# Substitutions in a minibinder against Microplitis speckle-type POZ protein B-like

The target is speckle-type POZ protein B-like from Microplitis.

Target sequence, possibly a single domain: MTHDYEELYNTKMGCDTIINVGDKEFQAHKTILMARSPVLAAMFYHDMIEKKENKISIPDITPETFEKVLKYIYTDEITDLDADAERLLEAADKYQLQSLKEMCQESLSGTLTVDNALKIMTLADRHSAKDLLEFTIDYMASKIKDIIVTEDFQVLEKSNVTEVFGLIKKLSSHK

Starting binder sequence: SDELLFRLVLKFLAAAVKEEASEGQEEEVEEINDLIAKLYERGMENSEEDLRRIDRLIFKILSN

Predicted starting complex, target first:
Amino acid sequence: MTHDYEELYNTKMGCDTIINVGDKEFQAHKTILMARSPVLAAMFYHDMIEKKENKISIPDITPETFEKVLKYIYTDEITDLDADAERLLEAADKYQLQSLKEMCQESLSGTLTVDNALKIMTLADRHSAKDLLEFTIDYMASKIKDIIVTEDFQVLEKSNVTEVFGLIKKLSSHK
Amino acid sequence: SDELLFRLVLKFLAAAVKEEASEGQEEEVEEINDLIAKLYERGMENSEEDLRRIDRLIFKILSN
Repeated sequence: MTHDYEELYNTKMGCDTIINVGDKEFQAHKTILMARSPVLAAMFYHDMIEKKENKISIPDITPETFEKVLKYIYTDEITDLDADAERLLEAADKYQLQSLKEMCQESLSGTLTVDNALKIMTLADRHSAKDLLEFTIDYMASKIKDIIVTEDFQVLEKSNVTEVFGLIKKLSSHK
Repeated sequence: SDELLFRLVLKFLAAAVKEEASEGQEEEVEEINDLIAKLYERGMENSEEDLRRIDRLIFKILSN
């Protein structure tokens, strides 16, 4: 993306749609959004055929997160990616922004800890972030002694995989 | 999900087997790892036979 599209983002020149996100409105260019997101393309196509209002609503993303996504769509840049990587991953999956989704997976991989790994694993599974999911599983296995004593993991131990847990316990209790 | 947790604990099992196996048990470890890889790809359905085989191999490891 060039600085020319950043100028369109900043100036709003030629904007032809309003996007409602919570209590905020954002002006944008339909063709740019439709070119970058298949989901937004479908939403605008639906509006053009049935409602003809040149407006869409974004129900499940905060205005703050959407503003970052909107700027990303114009510029390929994300402000404070590491701080918002979880929310941005969810948005990237929902709006099929594949390159943003990959950027979020890299950020989350780099910030893994024993304390957040189970949450990140669940998030990666929910949003079909396969590379992050496999990386997180391998990370947790490399930290097995630290992971198995966490409160979050002890809740999961009471689940449907009791047979495999039994095998692990046999190996651990032998020594 | 249960399938997600199943995959996680299979990786834990592989790590535990590696830690507990003694020198001279490489064949048992290799077969356990092959069965774990098979289960990891296939999932929880129809896993009972492979898990029973793993259990028997673990018994052999622990008996030495």

All structures and binding outcomes described here are computed predictions, not measurements.

## F59D

F59D, in the binder's third helix, raises predicted affinity. The phenylalanine has no consistent contact with the target, whereas the aspartate forms a salt bridge with target K170, which already pairs with binder D55. Binder I58 also comes to rest against K170. Added negative charge beside this lysine probably explains the gain, and the mutant becomes the parent sequence.

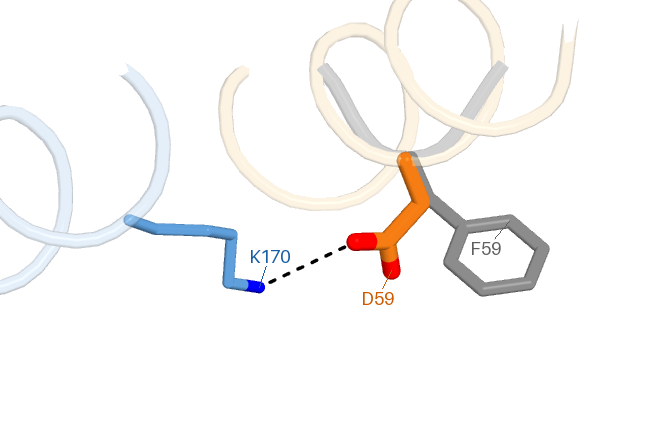
F59D beside target K170, with the old side chain in gray, the new one in orange and the target residue in blue. Here and below, any dashes link polar atoms that lie close in one sampled model; the description keeps to bonds found in a majority of the models.

## I54D

Predicted affinity falls sharply with I54D, also in helix 3. The isoleucine only grazes target L167, yet the mutant cannot be placed reliably on the target. A charge may be poorly tolerated beside that leucine, or the isoleucine may support the binder's own fold.

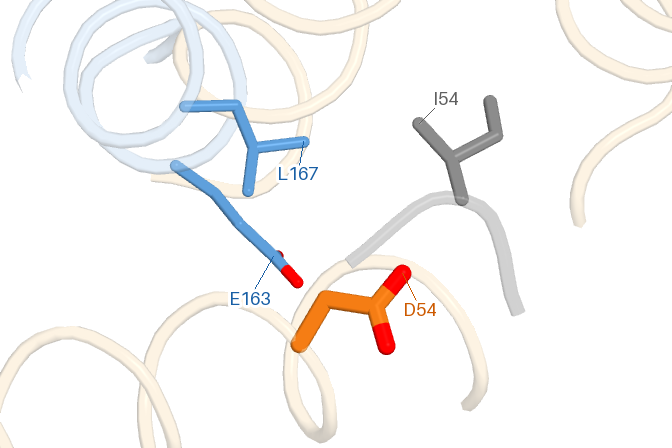
I54D overlaid on the parent's pose, with target E163 and L167.

## K11M

In helix 1, K11M causes a large fall in predicted affinity. The lysine lies against target I137 and forms a salt bridge with target D138; methionine keeps I137 and adds target L133 but cannot pair with the acid. Losing the bridge may matter in this background, although binder L4 and F12 also lose contacts, leaving the cause uncertain.

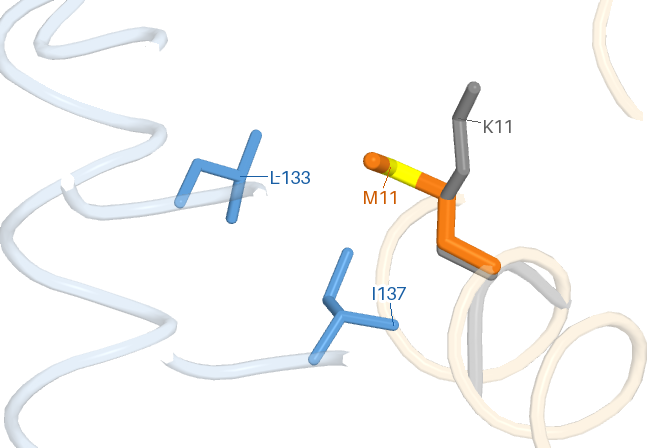
K11M with target L133 and I137, the parent binder overlaid on the mutant's pose.

## L13P

With L13P, predicted affinity drops steeply. The leucine, midway along helix 1, sits against a hydrophobic patch formed by target V164, L167 and I168, and the mutant has no dependable binding mode. Proline lacks both leucine's reach and a backbone amide hydrogen, so it likely removes packing and distorts the helix.

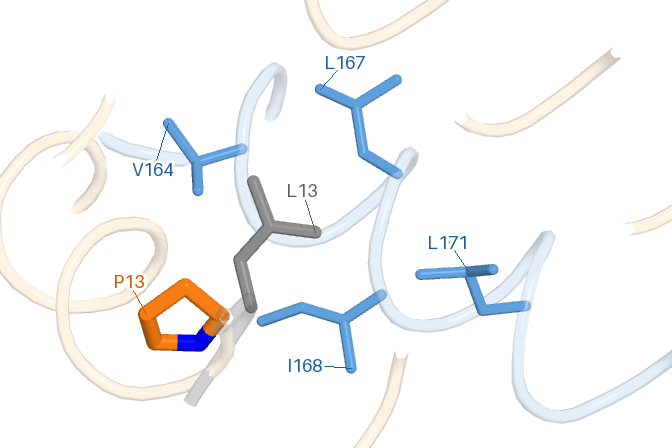
L13P overlaid on the parent's pose, with target V164, L167, I168 and L171.

## F6W

F6W, early in helix 1, lowers predicted affinity. Tryptophan touches target V161 and V164 just as phenylalanine does, so the larger ring gains no new partner. Elsewhere, binder Y40 loses its hydrogen bond and packing with target E134, suggesting that the extra bulk shifts how the binder sits.

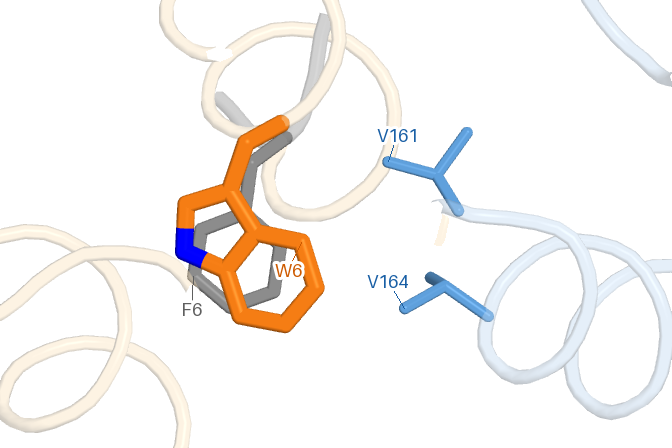
F6W with target V161 and V164.

## L5E + L51K

Predicted affinity is essentially unchanged by L5E + L51K. In helix 1, the glutamate retains leucine's contact with target L156 but loses V161. In helix 3, packing against target E163 and V164 gives way to glancing contact with E163 and L167. Both sites appear to tolerate long charged side chains, though neither is tested alone. The pair is not kept.

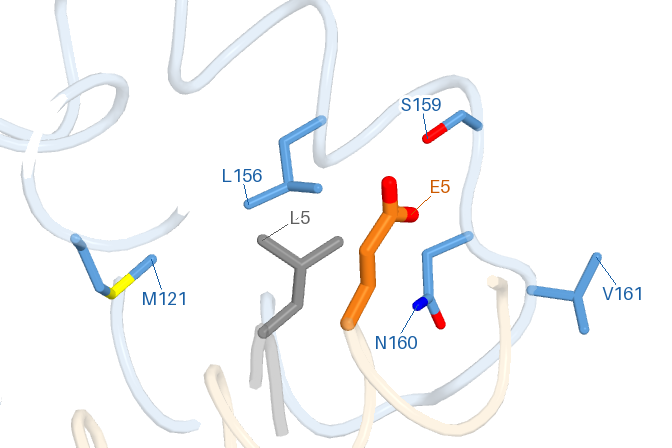
L5E with target M121, L156, S159, N160 and V161.

## L10M

The helix 1 substitution L10M reduces predicted affinity. Methionine packs against target V164, which leucine only brushes, and binder F12 gains target I148, while binder E20 loses target K175. These mixed changes do not clearly explain the fall.

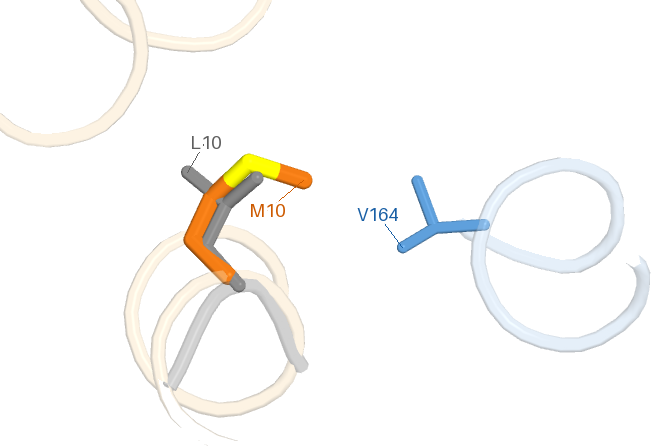
L10M beside target V164.

## L8K

L8K leaves predicted affinity about level. The helix 1 leucine contacts target M121, I137 and M140; lysine keeps M121 and forms a salt bridge with target D125. The charge pair may offset the packing lost here and at binder L4. The parent sequence still carries only F59D.

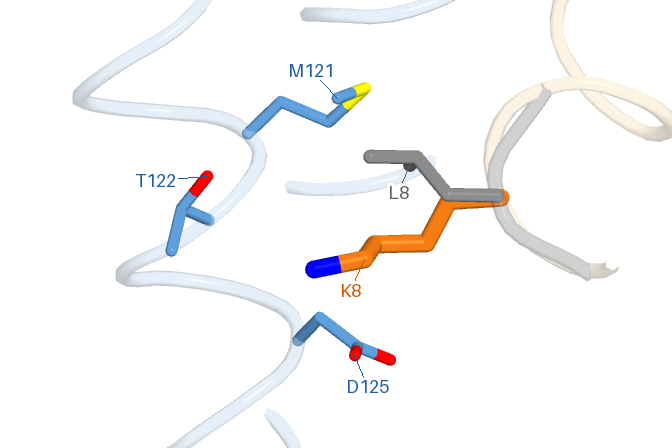
L8K with target M121, T122 and D125, the parent binder overlaid on the mutant's pose.

## V9I + F12Y

Together, V9I + F12Y lower predicted affinity greatly. Binder position 9 keeps target V164 and trades V161 for F165 and I168. One helical turn along, binder F12 nestles among target M140, A141, I144, I147, F153 and I168, of which tyrosine retains only I144 and I168. A hydroxyl plausibly suits this nonpolar pocket poorly, but its effect cannot be separated from that of the larger isoleucine.

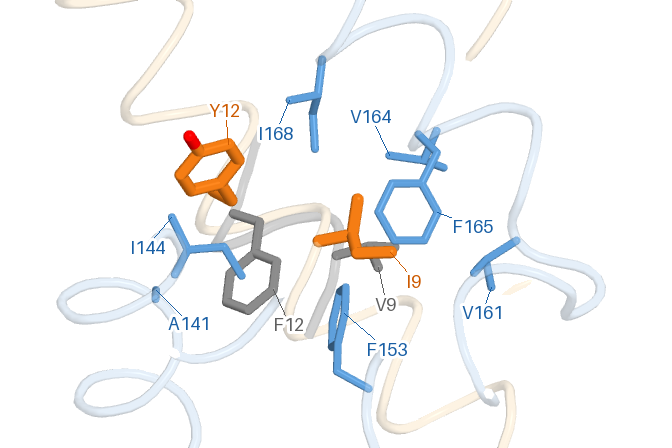
V9I + F12Y with target A141, I144, F153, V161, V164, F165 and I168.

## K11R + A16V

Predicted affinity rises with K11R + A16V, both in helix 1. Arginine lies along target L133 and I137 without lysine's salt bridge to D138, so that bridge is not indispensable. Valine keeps alanine's contact with target L171 and extends to A141 and I144, perhaps filling spare hydrophobic space. Neither substitution can be credited alone, and both enter the parent sequence.

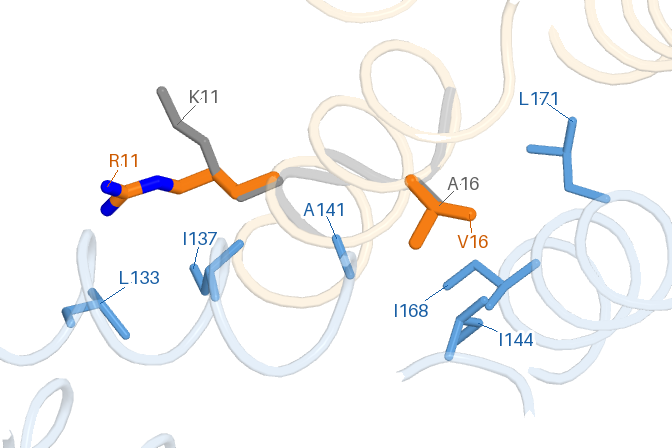
K11R + A16V with target L133, I137, A141, I144, I168 and L171, the parent binder overlaid on the mutant's pose.

## E19K

E19K makes no appreciable difference to predicted affinity and is not retained. Late in helix 1, either side chain rests against target A141 and S142. These partners are uncharged, which may explain why reversing the charge matters so little.

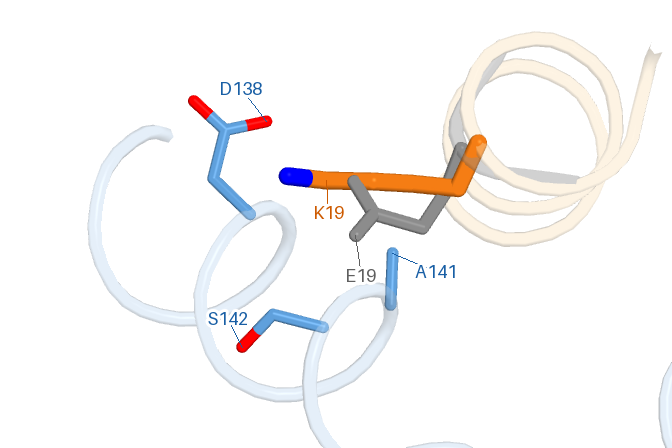
E19K with target D138, A141 and S142.

## R11M

Predicted affinity holds steady with R11M. Methionine contacts target L133 and I137 as arginine does, suggesting that arginine contributes mainly through its aliphatic stem. Unlike K11M, this substitution has no salt bridge to remove, and it occurs alongside binder V16; either difference could explain the milder result. The parent sequence keeps R11.

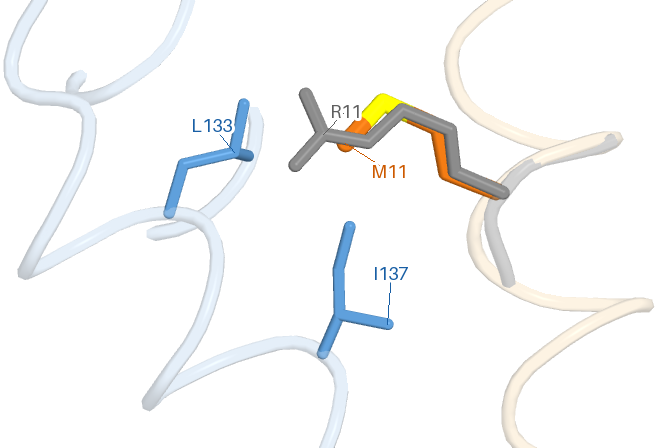
R11M with target L133 and I137.

## E20V

E20V produces a large rise in predicted affinity. Near the end of helix 1, glutamate places a charged side chain against target L171. Valine offers that leucine a nonpolar partner and also reaches target H174, probably a better chemical match. Contacts shift at the other end of the helix too, where binder L5 gains target F165. The substitution is carried forward.

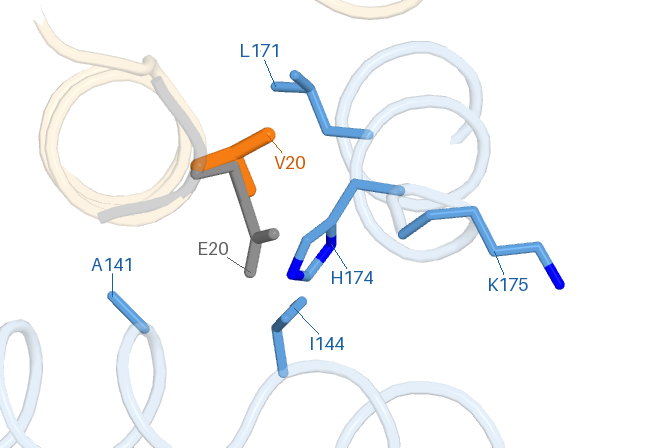
E20V with target A141, I144, L171, H174 and K175.

## F6D

Predicted affinity falls with F6D. In the current parent sequence, the phenylalanine covers target T162 and V164, whereas aspartate scarcely reaches T162. Taken with F6W, this suggests that the site prefers a hydrophobic side chain of about phenylalanine's size.

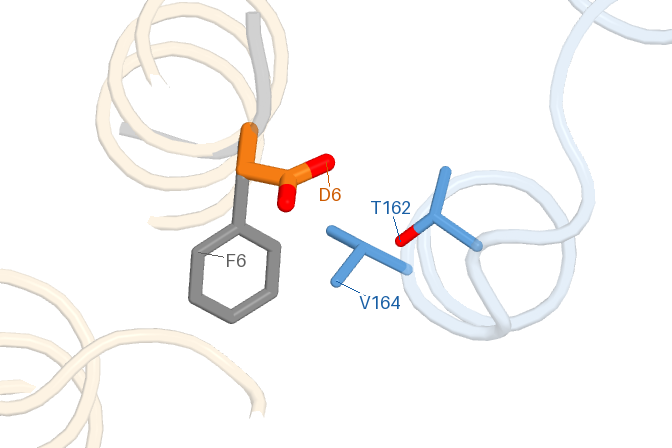
F6D with target T162 and V164.

## V16W

V16W sends predicted affinity sharply down. Tryptophan keeps target I144 and L171, loses A141, and adds I148, I168 and S172. Meanwhile, binder D2, F6 and L8 lose contacts as L4 and L5 gain others. Although it touches more of the target, the ring is probably too large to fit without displacing helix 1.

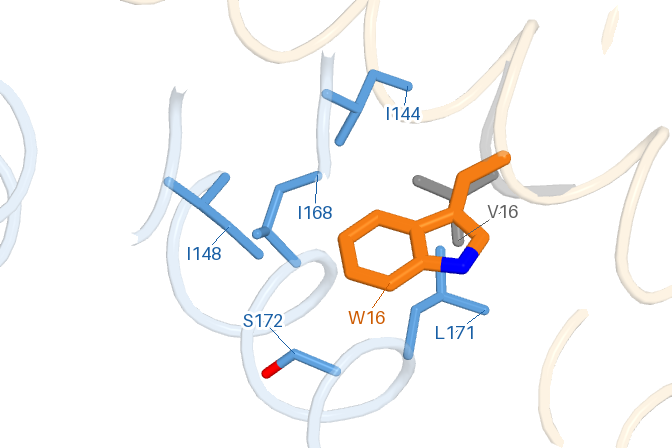
V16W with target I144, I148, I168, L171 and S172, the parent binder overlaid on the mutant's pose.

## D2Y + A15M

A large fall in predicted affinity follows D2Y + A15M. In the parent's first helix, D2 contacts target V161, and A15 sits just within reach of target I137, D138 and A141. The mutant yields no reliable bound arrangement. Methionine may crowd the target where alanine fits, but the tyrosine could also be responsible.

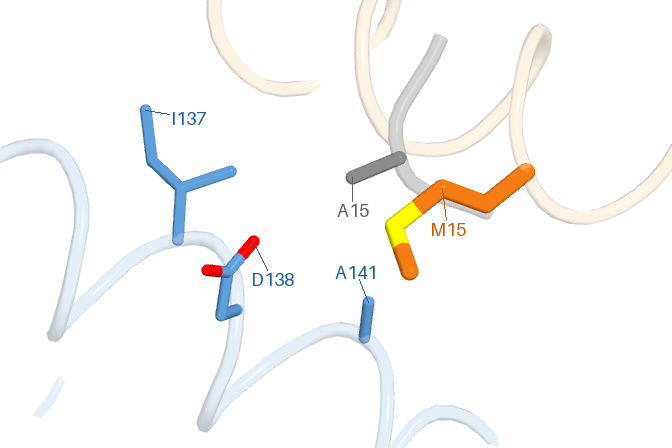
A15M with target I137, D138 and A141.

## F59D + K11R + A16V + E20V

The best design combines F59D + K11R + A16V + E20V. Its predicted affinity is far above that of the starting binder, and its interface is modelled with confidence.

Final binder sequence: SDELLFRLVLRFLAAVVKEVASEGQEEEVEEINDLIAKLYERGMENSEEDLRRIDRLIDKILSN

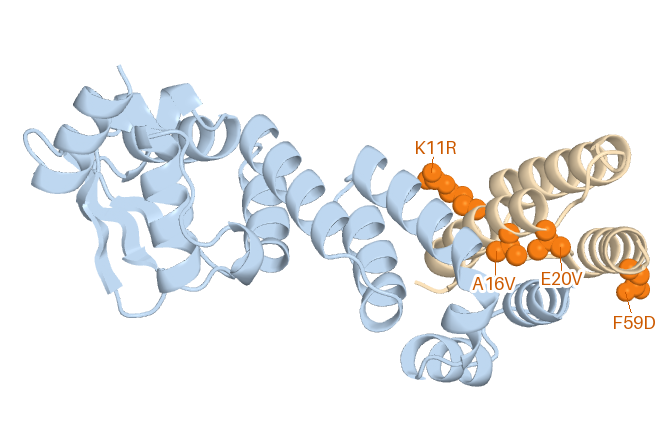
The final complex, with the target in pale blue, the binder in pale orange and the side chains that differ from the start as orange spheres.

## What the target wants from a binder

The predictions favor a continuous hydrophobic face on binder helix 1, with side chains sized to fit. Binder F6, V9 and L13 cover the target surface around V164, and binder F12 occupies the pocket lined by target M140, I144, I147 and I168. Compact valines at binder positions 16 and 20 suit the surface around target L171, with the clearest evidence at position 20. Alongside V16, binder position 11 accepts either arginine or methionine against target L133 and I137.

On helix 3, the favored arrangement sets binder I54, I58 and L62 against the target stretch from L167 to H174, with acidic binder D55 and D59 pairing with target K170. Charge also appears tolerated, without predicted gain, at binder positions 8 and 19, and at 5 and 51 together.

The predictions disfavor proline at binder position 13, aspartate at 6 or 54, tryptophan at 6 or 16, and methionine at 10, as well as K11M when position 16 is alanine. The pairs V9I + F12Y and D2Y + A15M are also best avoided. Extra bulk or additional contacts alone do not reliably raise predicted affinity; matching the size and polarity of each site appears to matter more.